Nanobody mutations against a DUF2384 domain-containing protein from Chromatiales

Target sequence: MTLAVATNNASKDKAMVLAKALFNAGRGLGLSQTLIGRIVGKNRSTITRSGVDPESQNGQLALLLVRCYRSLYALMDGNEEQMKHWMHTPNRHTGGIPAEQMLSVAGLVHVYDYLEAIRGKV

Starting nanobody, numbered sequentially along the chain: EVQLQESGGGLVQAGGSLRLSCAASGSISSISILGWYRQAPGKQREVVAVITNYGLTSYVDSVKGRFTISRDNAKNTVYLQMNSLKPEDTAVYYCNVRDLSRDFTSEWGKGTLVTVSS

This is the structural model for those sequences.
Amino acid sequence: MTLAVATNNASKDKAMVLAKALFNAGRGLGLSQTLIGRIVGKNRSTITRSGVDPESQNGQLALLLVRCYRSLYALMDGNEEQMKHWMHTPNRHTGGIPAEQMLSVAGLVHVYDYLEAIRGKV
Amino acid sequence: EVQLQESGGGLVQAGGSLRLSCAASGSISSISILGWYRQAPGKQREVVAVITNYGLTSYVDSVKGRFTISRDNAKNTVYLQMNSLKPEDTAVYYCNVRDLSRDFTSEWGKGTLVTVSS
Repeated sequence: MTLAVATNNASKDKAMVLAKALFNAGRGLGLSQTLIGRIVGKNRSTITRSGVDPESQNGQLALLLVRCYRSLYALMDGNEEQMKHWMHTPNRHTGGIPAEQMLSVAGLVHVYDYLEAIRGKV
Repeated sequence: EVQLQESGGGLVQAGGSLRLSCAASGSISSISILGWYRQAPGKQREVVAVITNYGLTSYVDSVKGRFTISRDNAKNTVYLQMNSLKPEDTAVYYCNVRDLSRDFTSEWGKGTLVTVSS
């Protein structure tokens, strides 16, 4: 009983930490909490109450979104207005509007790959 | 560490079909995204299809309805079934494993050439 409870608390803590990182990334990118839910496949209220398990499908997508945020943050020297503008402006190099592209897993991966390439990863 | 080997490429007439296979040696992390990418001459490598460990699939618009990604966990293999092939699908196709637990590191195969003649 006590050991199982301790294990559940550790798993819950990781899930809540990821949820916090996810919502922070969404705010910096100019994505609503509703849109973030669509991207990761888990509605906003459930994310708030229960977090996002890093080892779940939803957690994999959340981790990728957080990484996109951190890459863009580094590229724009933390200028959130430039970051939000980039997310919502048609981009010839990604082939669309990044915020719209990220609504599919293939699009999310594509945007991530672009951001990593221009950060100097070759 | 994982190593990837693609197979199944070749020359096919437009309207034909091919099935690509990607065999992985080693363990694939439980939080990995597997995928197929392609690079046509003079173009950037682009994502074609991805599949998560939980079976969620996603495709670029140009191949939706024609291509199907799948995986066989017992064989540690990912597949790309390509139907209704067009000359525009001509490219080198690469298998990819993106390990989200290892700093989002990608492992790539060597690629397999698909040529679609009209």

Every structure and binding outcome described here was predicted by computation, and none was measured.

Variant 1. Y54→H + S58→V vs. the template (the best design so far, here the starting nanobody): predicted to bind far more weakly. Both mutations lay in CDR2. Y54 had rested against target S56 and Q57 and hydrogen-bonded to the backbone of E55, while S58 had sat against target V105 and A106 and hydrogen-bonded to the backbone of A106. Histidine offered a smaller ring, and valine had no hydroxyl. The variant could not be placed reliably on the target, and the two effects could not be separated.

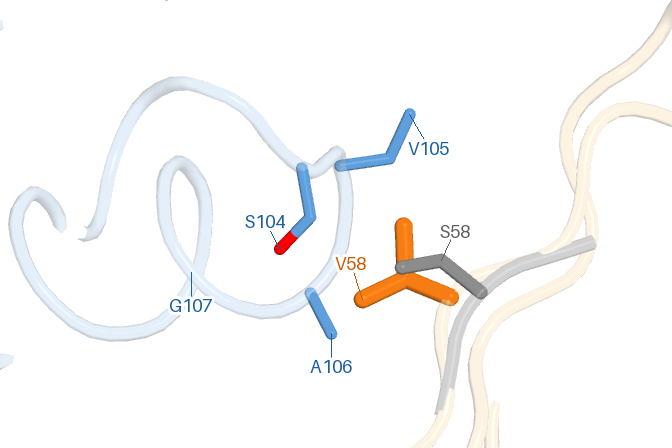
S58→V near target V105 and A106, laid onto the template's pose, with the old side chain gray, the new one orange and target residues blue. Here and below, any dashes link polar atoms that lie close in one sampled model; some don't hold up in repeat predictions, and the text doesn't count them.

Variant 2. As a result of I33→K, predicted affinity fell sharply. I33, in CDR1, had only grazed target Q60, L64 and V109, and with lysine no dependable binding arrangement emerged. A likely reason was that the charge faced a largely hydrophobic patch with no partner to compensate for its burial. The template stayed unchanged.

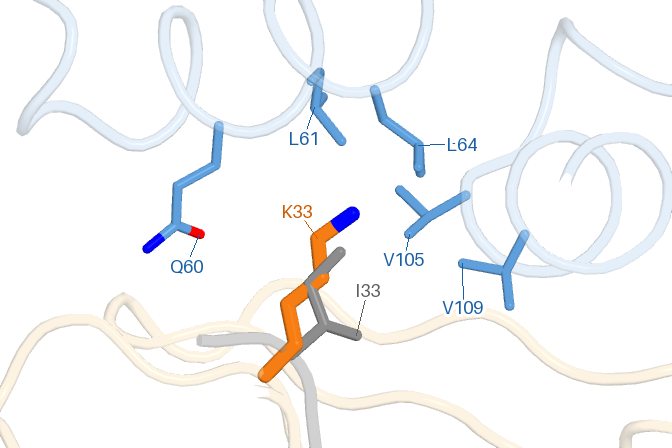
I33→K laid onto the template's pose, with target Q60, L64 and V109.

Variant 3. In terms of binding the target, S58→K presumably made the binder far inferior to the template. The predicted complex was too uncertain to show new contacts. Serine had fitted against target V105 and A106 with its hydroxyl reaching the backbone, and a long, charged side chain probably could not reproduce that close-range bond.

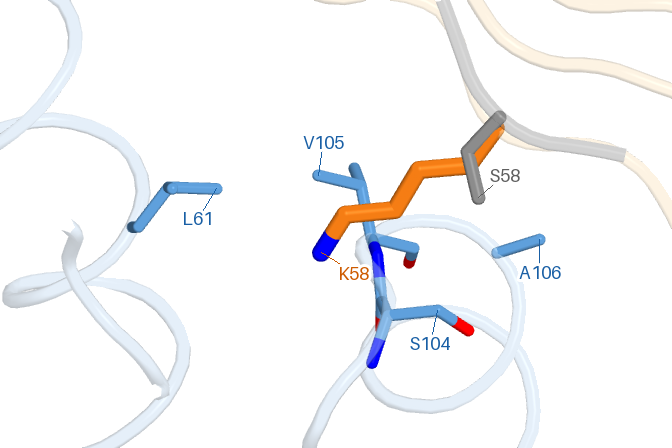
S58→K laid onto the template's pose, with target S104, V105 and A106.

Variant 4. The predicted verdict on I31→Y + S58→A was strongly destabilizing for binding. Tyrosine added bulk in CDR1, where I31 had lain against target E55 and Q60, and alanine removed the hydroxyl that bonded to target A106. Again no trustworthy pose was found. Either mutation could have been responsible, although loss of the S58 hydroxyl was a feature shared with variants 1 and 3.

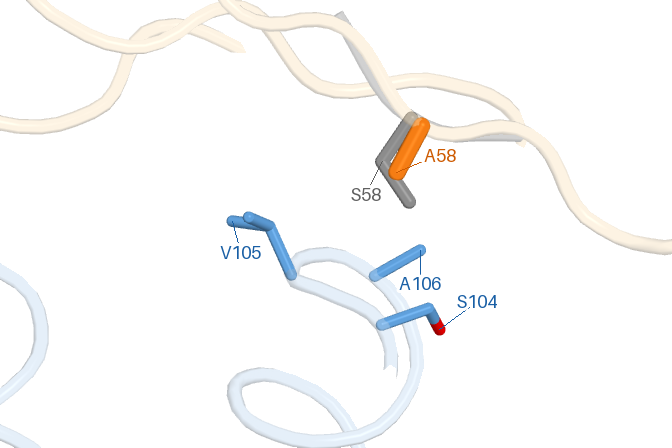
S58→A laid onto the template's pose, with target S104, V105 and A106.

Variant 5. Judged against the template, the T52→N + Y54→F variant's predicted hold on the target was firmer. In CDR2, T52 had hydrogen-bonded to target Q57, whereas N52 bonded to Q60, as the neighboring binder residue N53 now did too. F54 gave up the tyrosine's bond to the target E55 backbone but stayed against S56 and Q57, and binder V50 lost contact with target A106. Amides pair well with glutamine, so the bonds to Q60 may have outweighed these losses, though neither mutation was tested alone. This variant became the template.

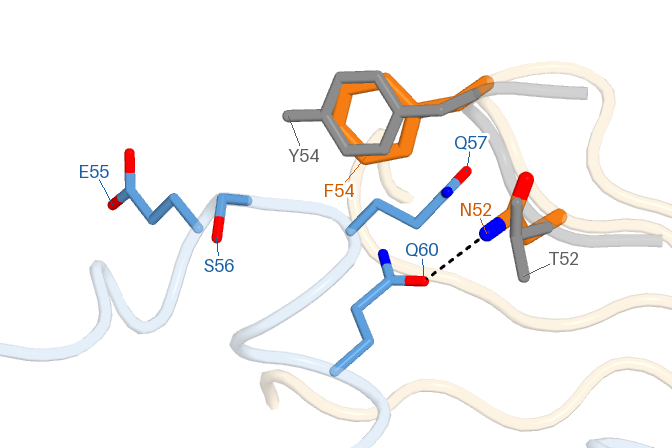
T52→N + Y54→F, with target E55, S56, Q57 and Q60.

Variant 6. R98→K rendered the binder stickier toward the target in the prediction. Like the arginine, this CDR3 lysine lay against target Y112 and formed a salt bridge with D113. Elsewhere, binder F54 gained contact with target Q60, while a bond from binder S58 to the target V105 backbone and the salt bridge from binder D103 to target R67 disappeared. The contacts did not clearly explain the gain. K98 was carried into the template.

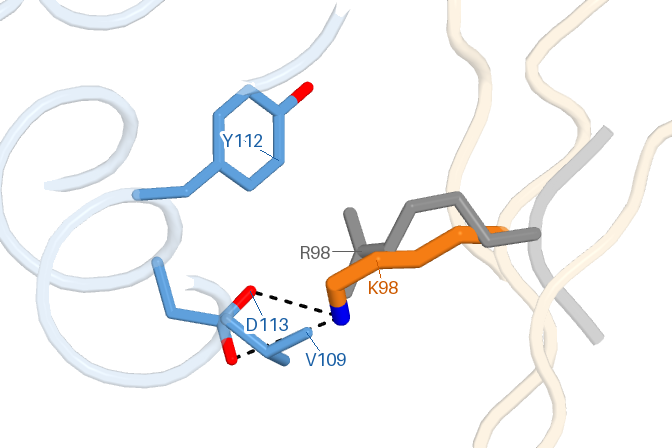
R98→K, with target V109, Y112 and D113.

Variant 7. S32→N vs. the template: about equivalent in predicted binding. Serine and asparagine both merely brushed target Q60 from CDR1. Binder Q44 picked up contact with target H93 and binder N52 a hydrogen bond to Q57, while binder F54 lost contact with Q60. A polar swap at such a peripheral position seemed to matter little, and the template was kept.

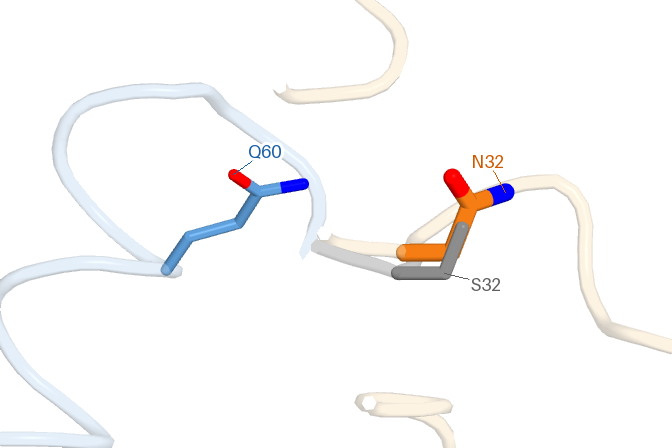
S32→N, with target Q60.

Variant 8. With I31→F + L56→V, predicted affinity held roughly steady. F31 made no consistent contact where isoleucine had met target E55 and Q60, and V56, in CDR2, lay against target Q57 as leucine had. The backbone of binder S32 gained a hydrogen bond to Q60. The result suggested that the I31 contacts were dispensable, and neither mutation was adopted.

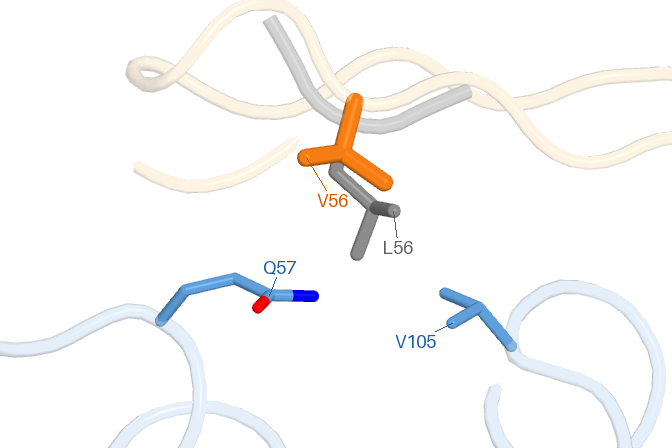
L56→V, with target Q57 and V105.

Variant 9. In terms of binding the target, L56→M + F104→E presumably left the binder on par with the template. M56 kept the contact with target Q57 and also reached V105. In CDR3, F104 had nestled among target L63, L64, R67 and Y112, but glutamate found no stable partner. Binder I33 gained contact with target L64, and the backbone of binder L100 bonded to R67. These gains may have offset the loss of the ring, so the tie did not prove F104 unimportant. The template stood.

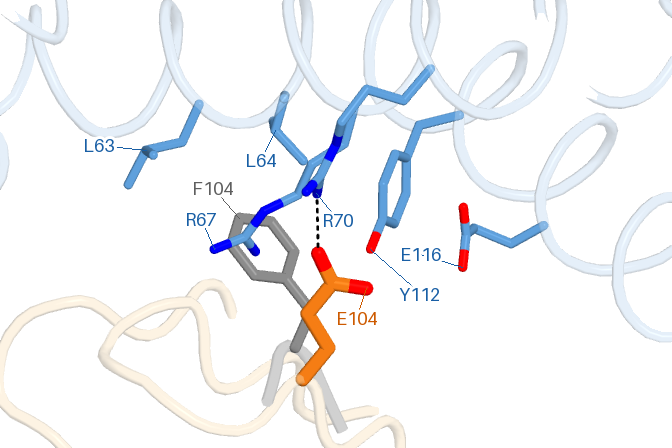
F104→E, with target L63, L64, R67 and Y112.

Variant 10. For S58→V + L100→Y, the predicted verdict was strongly destabilizing for binding. The nanobody took up a different pose. L100, in CDR3, had touched target Q60 and L64, whereas Y100 lay against A106, G107 and H110 and bonded to the G107 backbone. V58 met target Q60 and V105, without the serine's bond to A106. The new contacts evidently did not make up for the original arrangement, but the loss could not be assigned to one mutation.

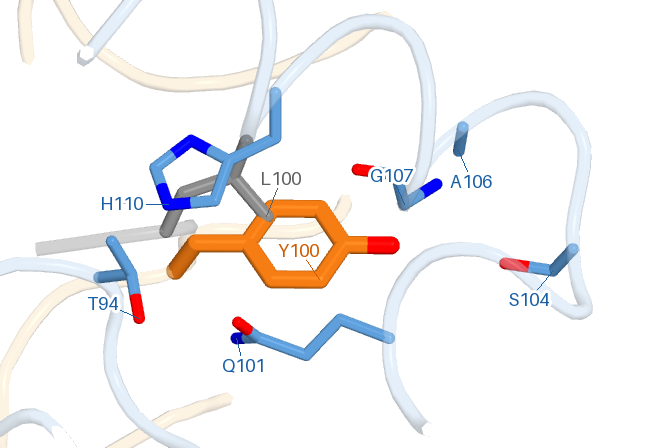
L100→Y with the earlier binder laid onto the new pose, near target A106, G107 and H110.

Variant 11. Relative to the template, the L56→P variant's modelled hold on the target was looser. Proline still touched target Q57, but binder N52 and N53 lost their hydrogen bonds to Q60, and F54 its contact there. A new bond from the binder S30 backbone to Q60, and contacts from binder I33 to target L64 and binder V50 to target V105, did not compensate. Since variants carrying valine or methionine here had held level, proline's backbone constraint probably distorted CDR2. L56 was retained.

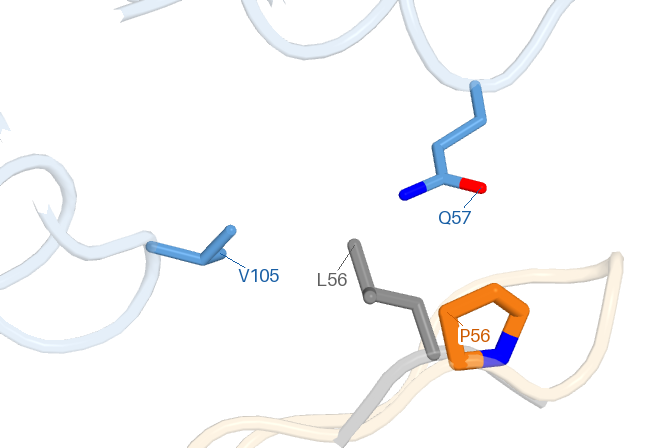
L56→P, with target Q57 and V105.

Variant 12. S30→T was predicted to leave the binder no more or less sticky toward the target. Both side chains only skimmed target Q60 from CDR1, and the backbone of binder S32 gained a bond to that glutamine. The extra methyl group apparently had little to engage, and the mutation was not kept.

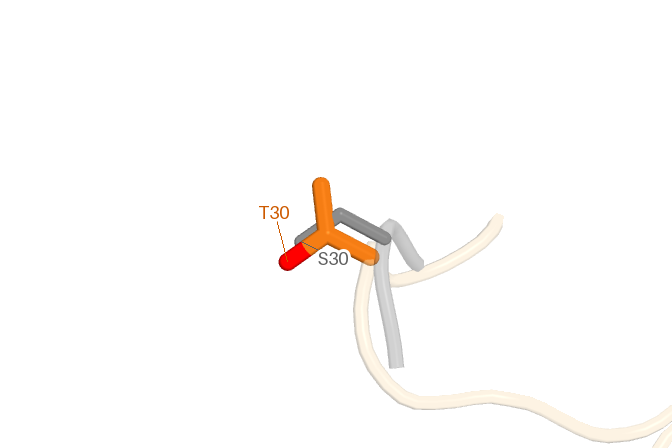
S30→T, with no target residue close enough to be drawn.

Variant 13. I31→G + S32→N vs. the template: stronger in predicted binding. Glycine gave up the isoleucine's packing against target E55 and Q60, leaving positions 31 and 32 both only glancing Q60. Binder I33 now lay against Q60, and the backbone of binder D103 bonded to target R67 and Y112. Binder F54 and L100 lost contact with Q60, and binder F104 with target L63. Because S32→N alone had been neutral, the gain probably came from the glycine or from the pair together, perhaps because a smaller, more flexible residue let the loops settle differently. Both mutations entered the template.

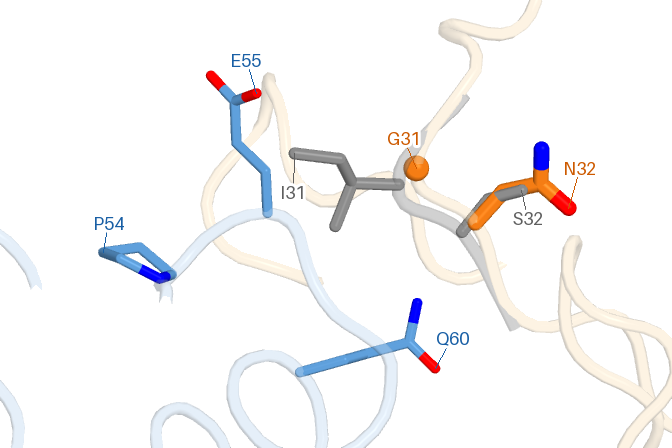
I31→G + S32→N, with target P54, E55 and Q60.

Variant 14. As a result of N52→H, computed affinity dropped steeply. Histidine lay against target Q57 and Q60 but lacked the asparagine's hydrogen bond to Q60. Binder N53 and I33 also lost their interactions with Q60, and the D103 backbone its bond to target R67. Binder V50 and L56 gained contact with target V105, and the L56 backbone bonded to Q57, without rescuing the design. The ring was probably too bulky for the hydrogen-bonding arrangement around Q60, and N52 stayed.

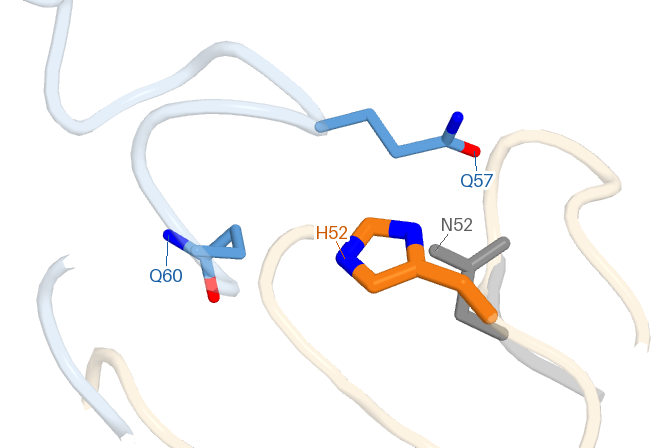
N52→H, with target Q57 and Q60.

Variant 15. For binding the target, D103→F presumably put the binder on par with the template. In the current template, this CDR3 aspartate again formed a salt bridge with target R67. Phenylalanine lost that bridge and the side-chain packing but preserved the backbone hydrogen bonds to target R67 and Y112. The main chain therefore seemed to matter more here than the charge. The template did not change.

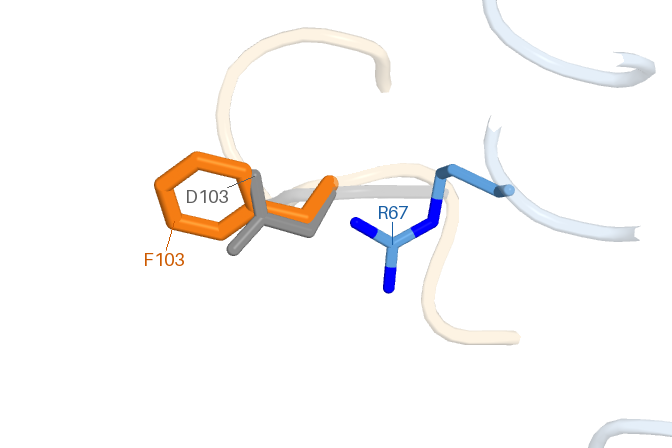
D103→F, with target R67.

Variant 16. The computed verdict on F54→I was strongly destabilizing for binding. Phenylalanine had covered target S56 and Q57, while isoleucine scarcely reached Q57. The binder D103 backbone also lost its bond to target Y112, although binder F104 regained contact with L63. Hydrophobicity alone appeared insufficient, probably because a short, branched side chain could not supply the ring's reach and flat face. F54 was retained.

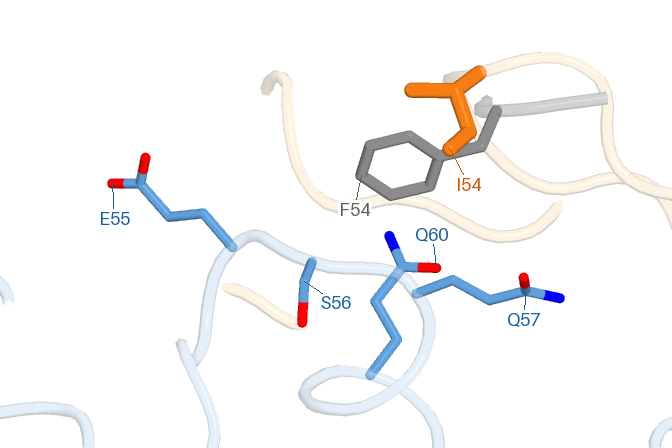
F54→I, with target S56, Q57 and Q60.

Variant 17. Judged against the template, the F54→Q + Y59→R variant's predicted grip was looser. Q54 lay against target Q57 and hydrogen-bonded to it, but no longer covered S56. Position 59, in CDR2, made only slight contact with target A106 as either tyrosine or arginine. Binder I33 lost target Q60, and binder F104 gained L63. Loss of the ring at 54 was a plausible cause, though R59 may have contributed. Neither mutation was kept.

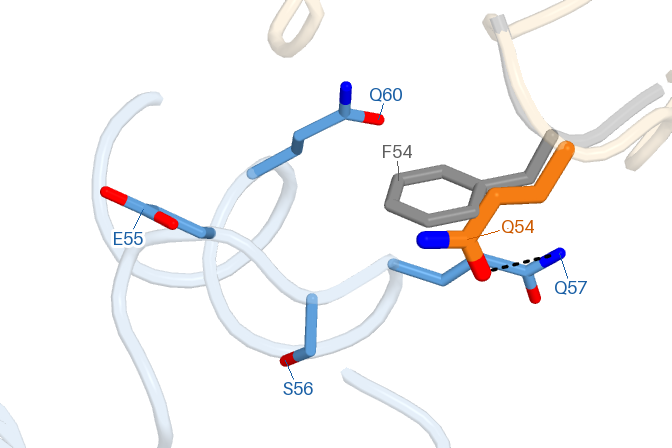
F54→Q, with target S56, Q57 and Q60.

Variant 18. G31→I + Y59→M rendered the binder less sticky toward the target in the prediction. Isoleucine recovered its contacts with target E55 and Q60, and M59 remained as marginal to A106 as tyrosine had been. Binder L100 regained Q60, and binder F104 met target L63 and R67. However, binder I33 lost Q60, and the D103 backbone lost its bonds to R67 and Y112. This largely reversed the changes of variant 13 and supported a role for glycine, although M59 was not tested separately. The template was kept.

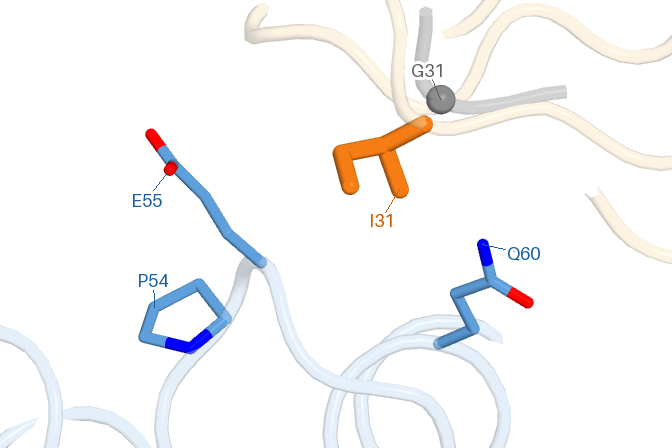
G31→I, with target P54, E55 and Q60.

Variant 19. F54→L + F104→W vs. the template: weaker in predicted binding. Leucine still touched target S56 and Q57. Tryptophan preserved the phenylalanine's contacts with target Q60, L64 and Y112 and its backbone bond to Y112, and also reached R67. Only the contact between binder I33 and target Q60 was lost, so the contacts explained little. The result fitted a preference for phenylalanine at 54, but the larger ring at 104 could also have been responsible. Neither mutation was adopted.

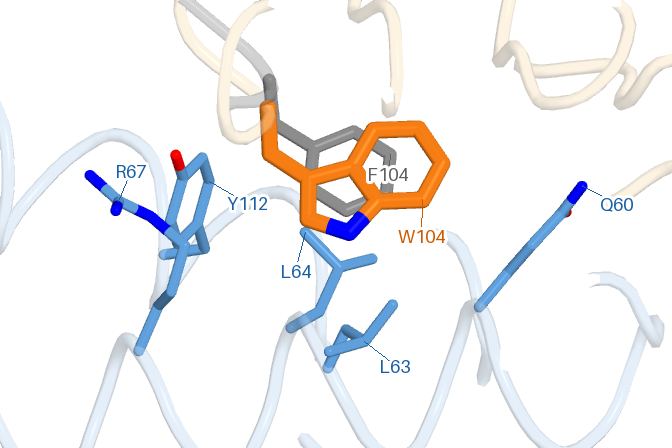
F104→W, with target Q60, L64, R67 and Y112.

The best design overall was variant 13, carrying I31→G + S32→N + T52→N + Y54→F + R98→K. It was predicted to bind far better than the starting nanobody, with a confidently modelled interface.

Final sequence: EVQLQESGGGLVQAGGSLRLSCAASGSISSGNILGWYRQAPGKQREVVAVINNFGLTSYVDSVKGRFTISRDNAKNTVYLQMNSLKPEDTAVYYCNVKDLSRDFTSEWGKGTLVTVSS

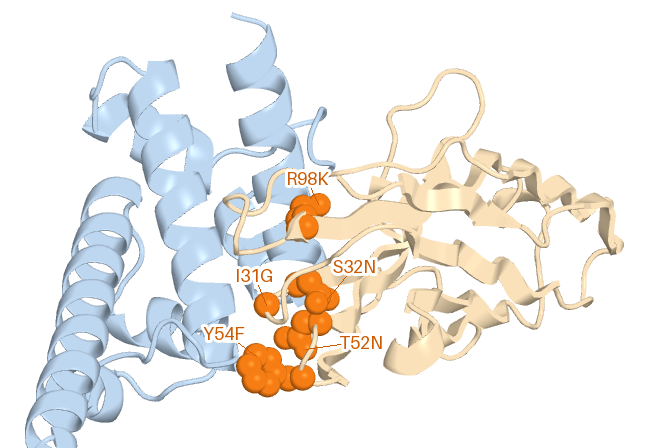
The whole final complex, with the target pale blue, the binder pale orange and the side chains that differ from the start as orange spheres.

Against target S56, Q57 and Q60, the predictions favored a CDR2 with asparagines at 52 and 53 to hydrogen-bond to Q60, phenylalanine at 54 to cover S56 and Q57, and a nonpolar residue other than proline at 56. They favored serine at 58, bonded to the target A106 backbone, since every variant that replaced it fared far worse, though only lysine was tried alone. In CDR1 they favored glycine at 31, alongside N32, and a hydrophobic residue at 33.

On the other side of the site, the favored design met target D113 with a salt bridge from K98 and a hydrogen bond from framework Y37, and laid framework V47 against target A106 and H110. Binder L100 and F104 covered target L63, L64 and Y112, while the CDR3 backbone bonded to R67 and Y112. Binder positions 30, 32 and 103 tolerated the substitutions tried. The predictions argued against lysine at 33 or 58, histidine at 52, proline at 56 and isoleucine at 54, and, less directly, against other non-aromatic residues at 54.